# Minibinder variants against the carboxysome shell protein CcmL

Target, the shell vertex protein CcmL from Thermosynechococcus vestitus: MKIARVCGTVTSTQKEDTLTGVKFLVLQYLGEDGEFLPDYEVAADTVGAGQDEWVLVSRGSAARHIINGTDKPIDAAVVAIIDTVSRDNYLLYSKRTQY

Starting design, a 70-residue minibinder: MKRVRKSAVREIAAIMVEIVREFFGISQDDPVILTIRREPLRDPNLARYHLAVRGEDGEEIRARMLVPLN

Predicted structure:
Amino acid sequence: MKIARVCGTVTSTQKEDTLTGVKFLVLQYLGEDGEFLPDYEVAADTVGAGQDEWVLVSRGSAARHIINGTDKPIDAAVVAIIDTVSRDNYLLYSKRTQY
Amino acid sequence: MKRVRKSAVREIAAIMVEIVREFFGISQDDPVILTIRREPLRDPNLARYHLAVRGEDGEEIRARMLVPLN
């Protein structure tokens, strides 16, 4: 499952030439039962996702293409911010406003 | 200027389709409708794209992405 929730950010503790200016997010992936999994993963942020937002995550060659310019093994990138998830007229998720 | 930004949006949209199918359990034999809308921003070096994937049984995910334009 490649839907995740943003749990926080990562401040780099390593000097990475190609990663300067790239923000990393801590994510929990959504499981098949609609609950977020207990495991945390790190992904590059390409869209400016904020805390508690649901996001689409890409892995593999698509993530490499998006991150571009690094030979580090970055496996995942946040590629979109989810606004709504619905079925019929049933709203399952909506991006909450900060206000 | 460049077409790289359009192809990246299409690649992300394809990924979104597969995510939506997996999330809702939509068979590969069933159609989905992908809609892509571009929203220009005040910064001429950025565009916001609005993506929607919709299944036949009212399944829908809407998302947005921010794409640098060069």
């Amino acid at each position: 499952m490649k839907i995740a929730r943003v749990c926080g950010t990562v401040t780099s503790t390593q000097k990475e030439d190609t990663l300067t200016g790239v923000k990393f997010l801590v994510l929990q992936y959504l499981g098949e039962d609609g609950e977020f999994l207990p495991d945390y993963e790190v992904a590059a942020d390409t869209v400016g996702a904020g805390q508690d937002e649901w996001v689409l995550v890409s892995r593999g060659s698509a993530a490499r293409h998006i991150i571009n310019g690094t030979d580090k093994p970055i496996d995942a990138a946040v590629v979109a911010i989810i606004d709504t998830v619905s079925r019929d007229n049933y709203l399952l998720y909506s991006k909450r406003t900060q206000y | 200027m460049k077409r790289v930004r359009k192809s990246a949006v299409r690649e992300i949209a394809a990924i979104m389709v597969e995510i939506v199918r997996e999330f809702f359990g939509i068979s590969q034999d069933d159609p989905v409708i992908l809609t892509i809308r571009r929203e220009p921003l005040r910064d001429p070096n950025l565009a916001r794209y609005h993506l929607a994937v919709r299944g036949e049984d009212g399944e829908e995910i809407r998302a947005r992405m921010l794409v640098p334009l060069n």

The site combines a strand edge with a hydrophobic face. Binder strand 3 pairs through backbone hydrogen bonds with the stretch from target I81 to D88, while binder helix 1 lays I12, M16, I19 and F23 across a patch that includes target I3, L30, L56, I66, V79 and V85. Target residues are labelled as such throughout, and all others belong to the binder.

Structures and outcomes are both computed rather than measured, with each variant judged from its predicted interface. The parent is the best design so far.

## 1. I12M and R62Y

In the parent, helix residue I12 rests against target I66 and V79, and strand residue R62 pairs with the backbone of target D83 and T84. Under this variant, interaction with the target is predicted to be disfavoured, so the parent stays.

Y62 keeps the pairing, while M12 trades target I66 for A80. A flexible methionine may fit this patch less well than isoleucine, but neither mutation is tested alone.

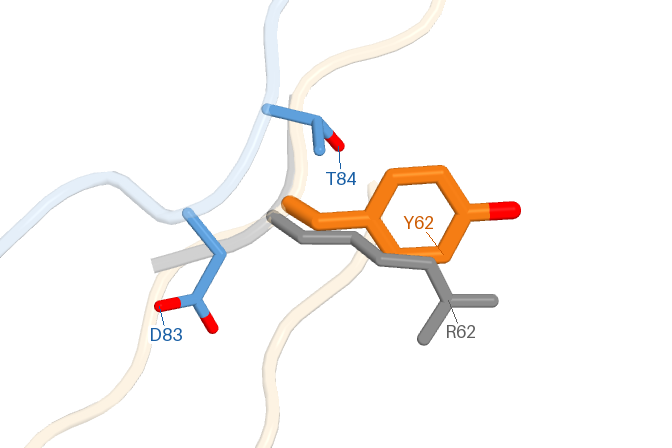
R62Y beside target D83 and T84, with the old side chain in gray, the new one in orange and target residues in blue. Throughout, dashed lines are the polar contacts of just the one model drawn; the description keeps to bonds found in a majority of the models.

## 2. E59Y and R62H

On strand 3, E59 forms a salt bridge with target R87, and R62 pairs with target D83 and T84. The binder bearing both mutations falls far short of the parent in the prediction and is dropped.

H62 preserves the backbone bonds, and Y59 lies against target R87 with a hydrogen bond in place of the salt bridge. I19 loses target L56, and F23 exchanges target V85 for W54. The missing charge pair and the rearranged helix contacts may both contribute.

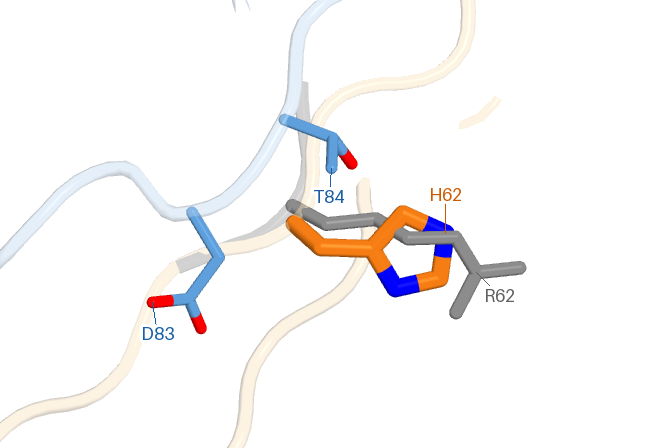
R62H with target D83 and T84.

## 3. I15Q and E60N

I15 on the helix only grazes target S58 and A62, and E60 shares a backbone hydrogen bond with target S86. The pair appears to boost predicted binding and becomes the parent.

The pose shifts. Q15 meets target M1, N60 adds a hydrogen bond to the backbone of target S86, and the binder's first two residues reach target V22, K23 and D45. Glutamine may suit a partly exposed position better than isoleucine, although either mutation could drive the shift.

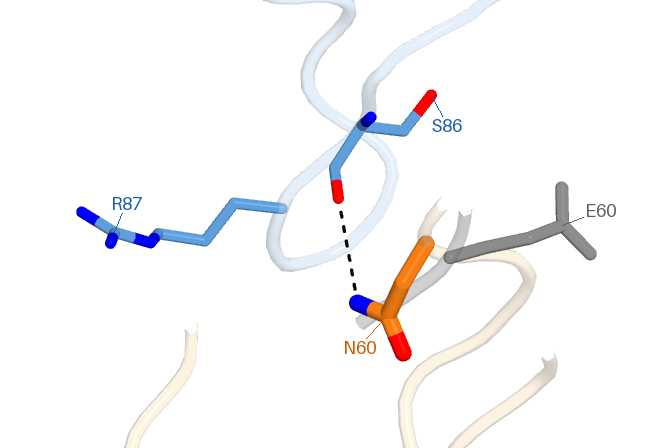
E60N with target S86 and R87.

## 4. M1Q, M16F and N60E

M1, in the N-terminal loop, touches target K23, D45 and T46. M16 sits on target L56, and N60 bonds to the backbone of target S86. With these mutations, the modelled complex seems slightly more loosely bound, and the parent is kept.

F16 still covers target L56, and E60 retains the strand pairing without the extra bond. Q1 finds no stable partner, and K2 lets go of target V22, I66 and N68. A looser N-terminus may account for the small loss.

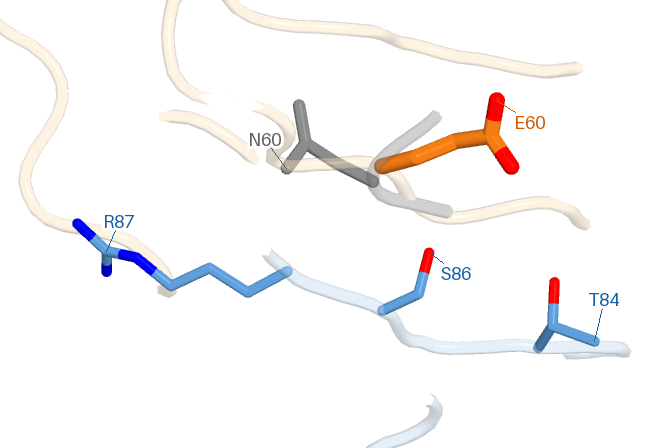
N60E with target T84, S86 and R87.

## 5. K2L and E11R

K2 lies against target V22 and I66 and hydrogen bonds to the backbone of target G21 and N68. E11, on the helix, hydrogen bonds to target S61. Interaction is predicted to be favoured under this variant, which is carried forward.

L2 settles among target V22, I67, T70 and I74, a largely nonpolar group that plausibly suits leucine better than lysine. R3 and R5 gain hydrogen bonds to the backbone of target H65, I66 and N68. R11 merely brushes target A62, so K2L is the likelier cause, though it is not isolated.

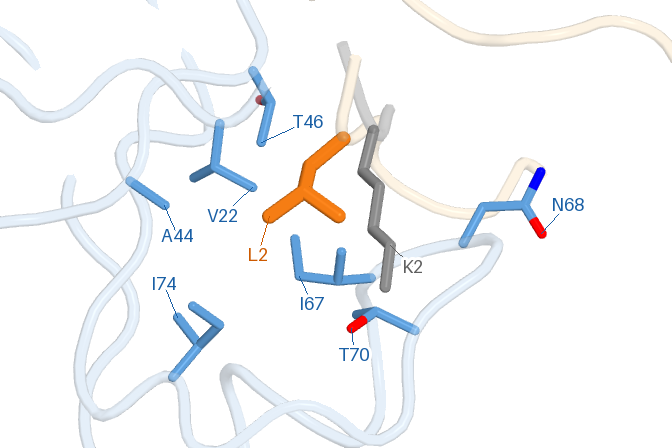
K2L with target V22, I67, N68, T70 and I74.

## 6. M1S, L2I and I61L

M1 touches target T46, L2 occupies the patch around target V22 and I67, and strand residue I61 rests on target V85. The binder bearing these mutations is predicted to perform like the parent, which stays.

S1 makes a backbone bond with target T20, I2 contacts target V22 and I66, and L61 moves to target I82. R3 and R5 lose backbone bonds. The new contacts may offset that loss, with positions 2 and 61 still hydrophobic.

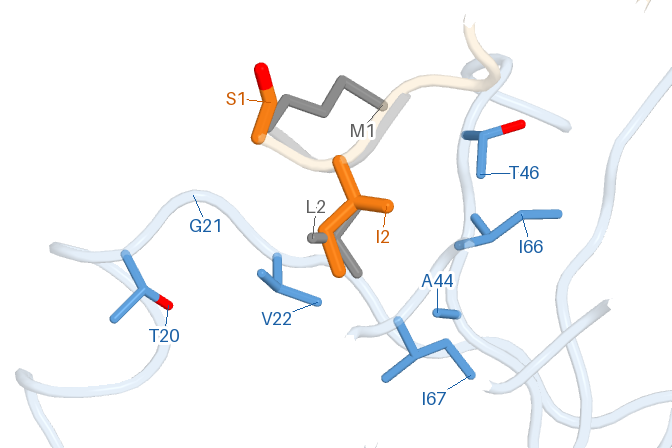
L2I and M1S with target T20, V22, I66 and I67.

## 7. I12V, A63L and M65I

I12 contacts target M1, I66 and V79. On the strand, A63 meets target I82 and M65 meets target A80. This combination appears to compromise predicted binding severely and is set aside.

V12 retains only target V79, L63 reaches target L56 and A80, and I65 touches target V79 and A80. Further off, L2 loses target V22, I67 and T70. Reshaping three central side chains at once may change how the binder sits and unseat the loop.

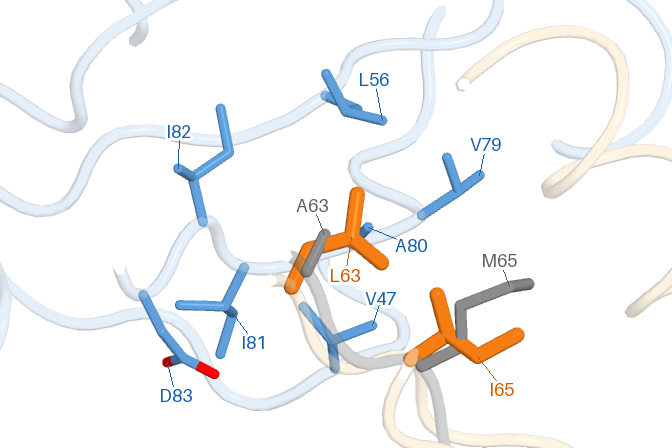
A63L and M65I with target L56, V79, A80 and I82.

## 8. V4L and D57Q

V4 lies on target T46 and V79, while D57, in the loop before strand 3, scarcely reaches target R87 and D88. With both mutations, the modelled complex seems just as tightly bound, and the parent is unchanged.

L4 adds target I66, and Q57 hydrogen bonds to target R87. However, L2 slips from target V22, T70 and I74 toward target T46, so gains and losses may cancel.

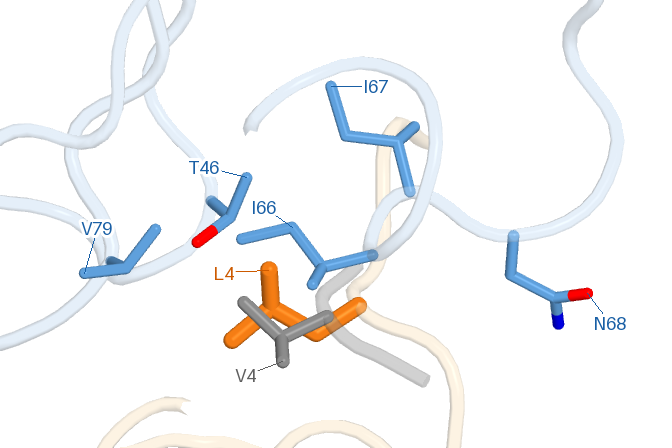
V4L with target T46, I66 and V79.

## 9. R5K, Q15D and D57R

R5 runs along target H65 to N68, making hydrogen bonds to the backbone there. Q15 touches target M1, and D57 hovers near target R87 and D88. Interaction is expected to be essentially unaffected, so the variant is not adopted.

K5 keeps most of arginine's contacts, D15 still meets target M1, and R57 remains peripheral. Its marginal contact probably explains why position 57 tolerates a charge reversal.

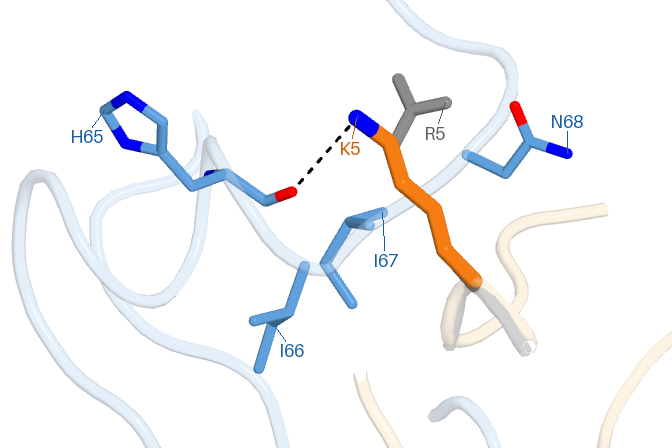
R5K with target H65, I66, I67 and N68.

## 10. L2K and N60T

L2 nestles against target V22, I67, T70 and I74, and N60 pairs with target S86. The binder bearing these mutations underperforms the parent in the prediction and is discarded.

T60 keeps the backbone bond, but K2 has no lasting contact. R3 loses its bond to target N68, and V4 leaves target T46 and V79. Together with variant 5, this suggests that a hydrophobic residue at position 2 anchors the loop.

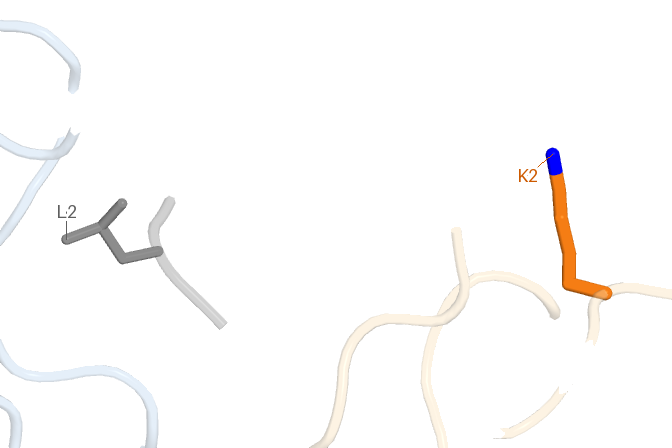
L2K, with the parent laid onto the variant's pose.

## 11. A8E and N60E

A8, early in the helix, touches target I66, and N60 pairs with target S86. With this pair, the computed complex seems about as tightly bound as the parent, which is retained.

E8 only skims target H65, and E60 maintains the pairing. L2 shifts toward target T46 and I66, and R3 loses its bond to target N68. Position 60 seems to work through its backbone, which would make its side chain fairly interchangeable.

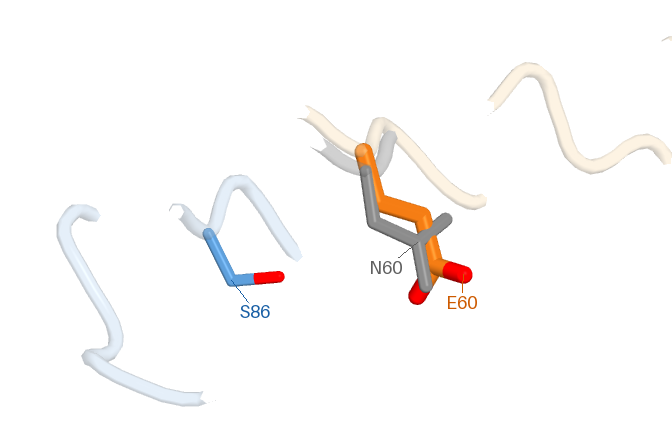
N60E with target S86.

## 12. L2N, V4Q and Q15V

L2 sits among target V22, I67, T70 and I74, V4 covers target T46 and V79, and Q15 meets target M1. Under this variant, interaction is predicted to be strongly disfavoured, and the parent stays.

V15 still touches target M1, but neither N2 nor Q4 holds a steady contact, and R3 and R5 lose backbone bonds. Polar amides are costly to bury against nonpolar surface, so the loop probably peels away.

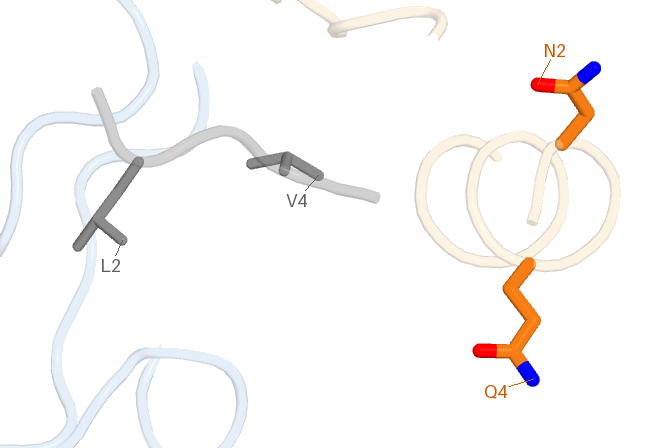
L2N and V4Q, with the parent superimposed on the variant's pose.

## 13. R3Y, R5K and N60E

R3 shares a backbone bond with target N68, R5 lines target H65 to N68, and N60 pairs with target S86. These mutations appear to boost predicted binding slightly, giving a new parent.

All three positions keep their backbone-to-backbone bonds, and K5 still lies against target I66 and I67. The contacts do not explain the small gain.

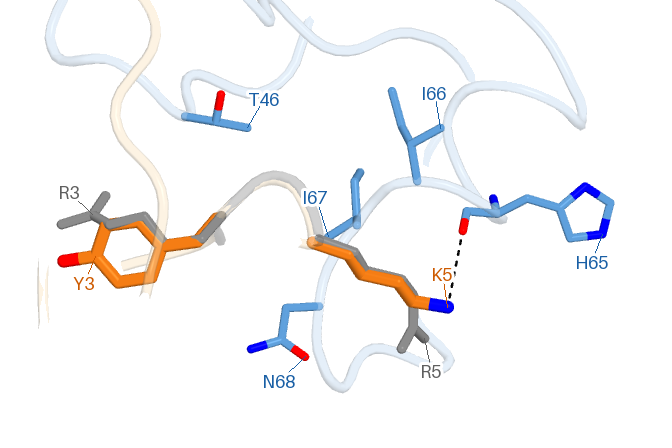
R5K and R3Y with target T46, H65, I66, I67 and N68.

## 14. I12V, Q15D and M16F

Along the helix, I12 contacts target I66 and V79, Q15 target M1, and M16 target L56. With all three changed, the modelled complex seems just as tightly bound, and the parent is kept.

D15 and F16 retain their partners, while the shorter V12 makes only glancing contact. Since I12V is tolerated here, the large loss in variant 7 more likely involves the strand mutations or the combination.

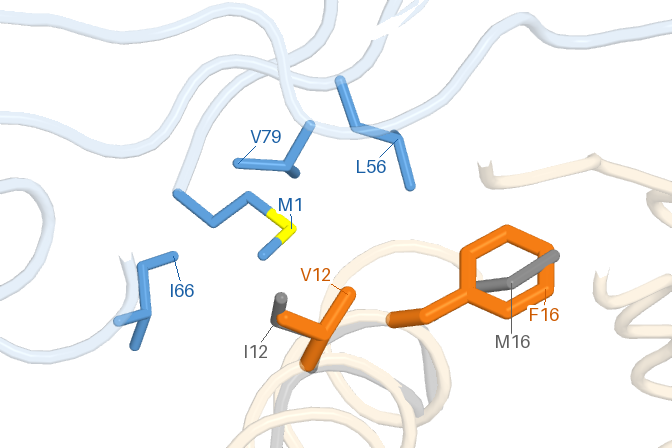
I12V and M16F with target M1, L56, I66 and V79.

## 15. E60N and R62W

E60 pairs with the backbone of target S86, and R62 with that of target D83 and T84. The binder bearing both mutations is predicted to match the parent and does not replace it.

N60 and W62 preserve these bonds, which need no particular side chain. Tolerance of tryptophan suggests that I12M and E59Y mattered in variants 1 and 2, although those had a different parent.

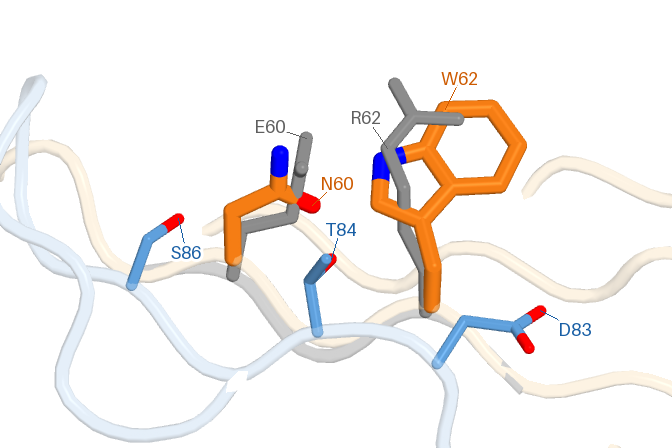
R62W and E60N with target D83, T84 and S86.

## 16. R11E and M16F

R11 lies at the fringe of target H65 and I66, and M16 rests on target L56. The pair appears neutral for predicted binding, so the parent stands.

E11 stays at the fringe, and F16 covers target L56, which apparently accepts either hydrophobic partner. Restoring glutamate at no evident cost also points to K2L as the useful mutation in variant 5.

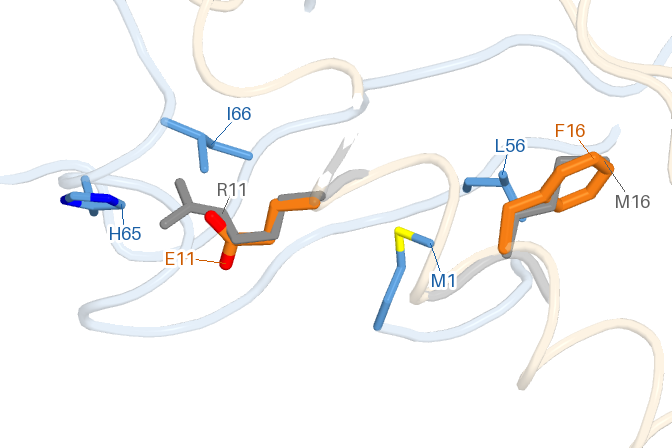
M16F and R11E with target M1, L56, H65 and I66.

## 17. R11E and A63V

R11 hardly contacts target H65 and I66, and A63 faces target I82. With these mutations, the predicted complex seems neither tighter nor looser, and neither is carried forward.

E11 has no stable partner. V63 keeps target I82 and adds target L56 and A80, while V4 loses target T46. There seems to be room for valine, but the added contacts bring no net gain.

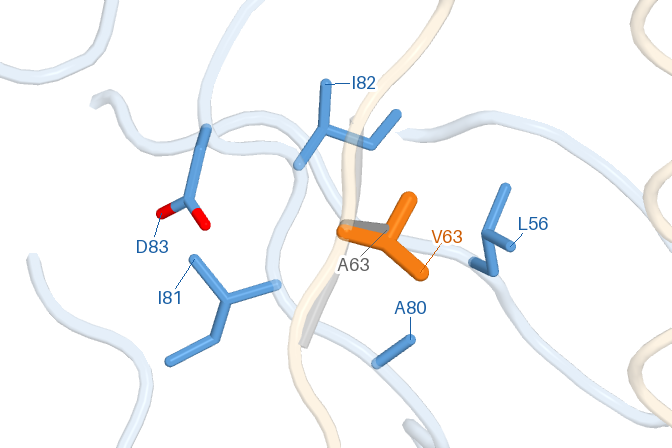
A63V with target L56, A80 and I82.

## 18. A8I, M16V and R64I

A8 touches target I66, and M16 touches target L56. R64 pairs with the backbone of target I81 and forms a salt bridge with target D83, close to the like charge of target K95. Interaction is predicted to be disfavoured, and the parent stays.

I64 keeps the backbone bond but cannot form the salt bridge, and V16 still reaches target L56. I8 presses on target H65 and I66, while Y3 and K5 lose their backbone bonds to that segment. Crowding of the loop, the lost charge pair or both may be responsible.

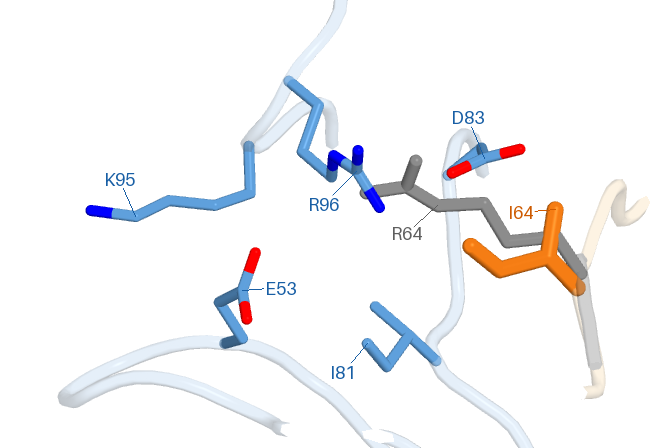
R64I with target E53, I81, D83 and K95.

## The resulting design

The best design is variant 13, which is predicted to bind far better than the start. It carries K2L, R3Y, R5K, E11R and I15Q, with position 60 back at glutamate.

Final sequence: MLYVKKSAVRRIAAQMVEIVREFFGISQDDPVILTIRREPLRDPNLARYHLAVRGEDGEEIRARMLVPLN

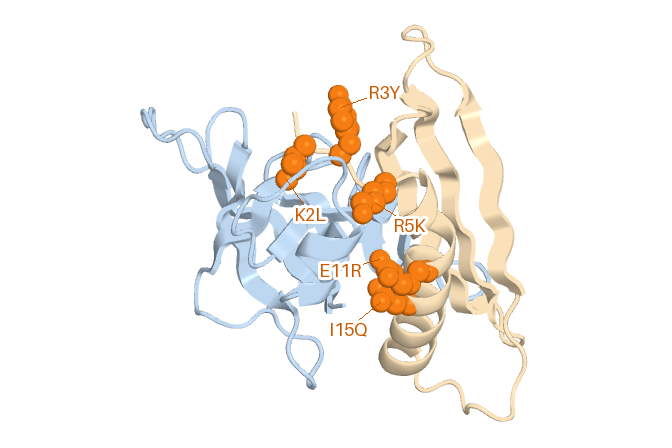
The final complex, with the target in pale blue, the binder in pale orange and side chains that differ from the start as orange spheres.

## What CcmL wants from a binder

The predictions favour an N-terminal loop with aliphatic side chains at positions 2 and 4, facing the region of target I67, T46 and V79. These appear to hold positions 3 and 5 where they can bond to the backbone of target H65, I66 and N68.

They also favour a strand paired along target I81 to D88, with hydrophobic residues at 61 and 65 and a small one at 63. Positions 60 and 62 contribute mainly backbone bonds. On the helix, nonpolar residues at 12, 16, 19 and 23 cover the hydrophobic face, while 11 and 15 accept varied chemistry.

The clearest thing to avoid is a charged or polar residue at the loop anchors. Enlarging position 8 with a branched side chain, reshaping 12, 63 and 65 together, and replacing E59 or R64 also accompany weaker predicted binding, though each was tested only alongside other mutations.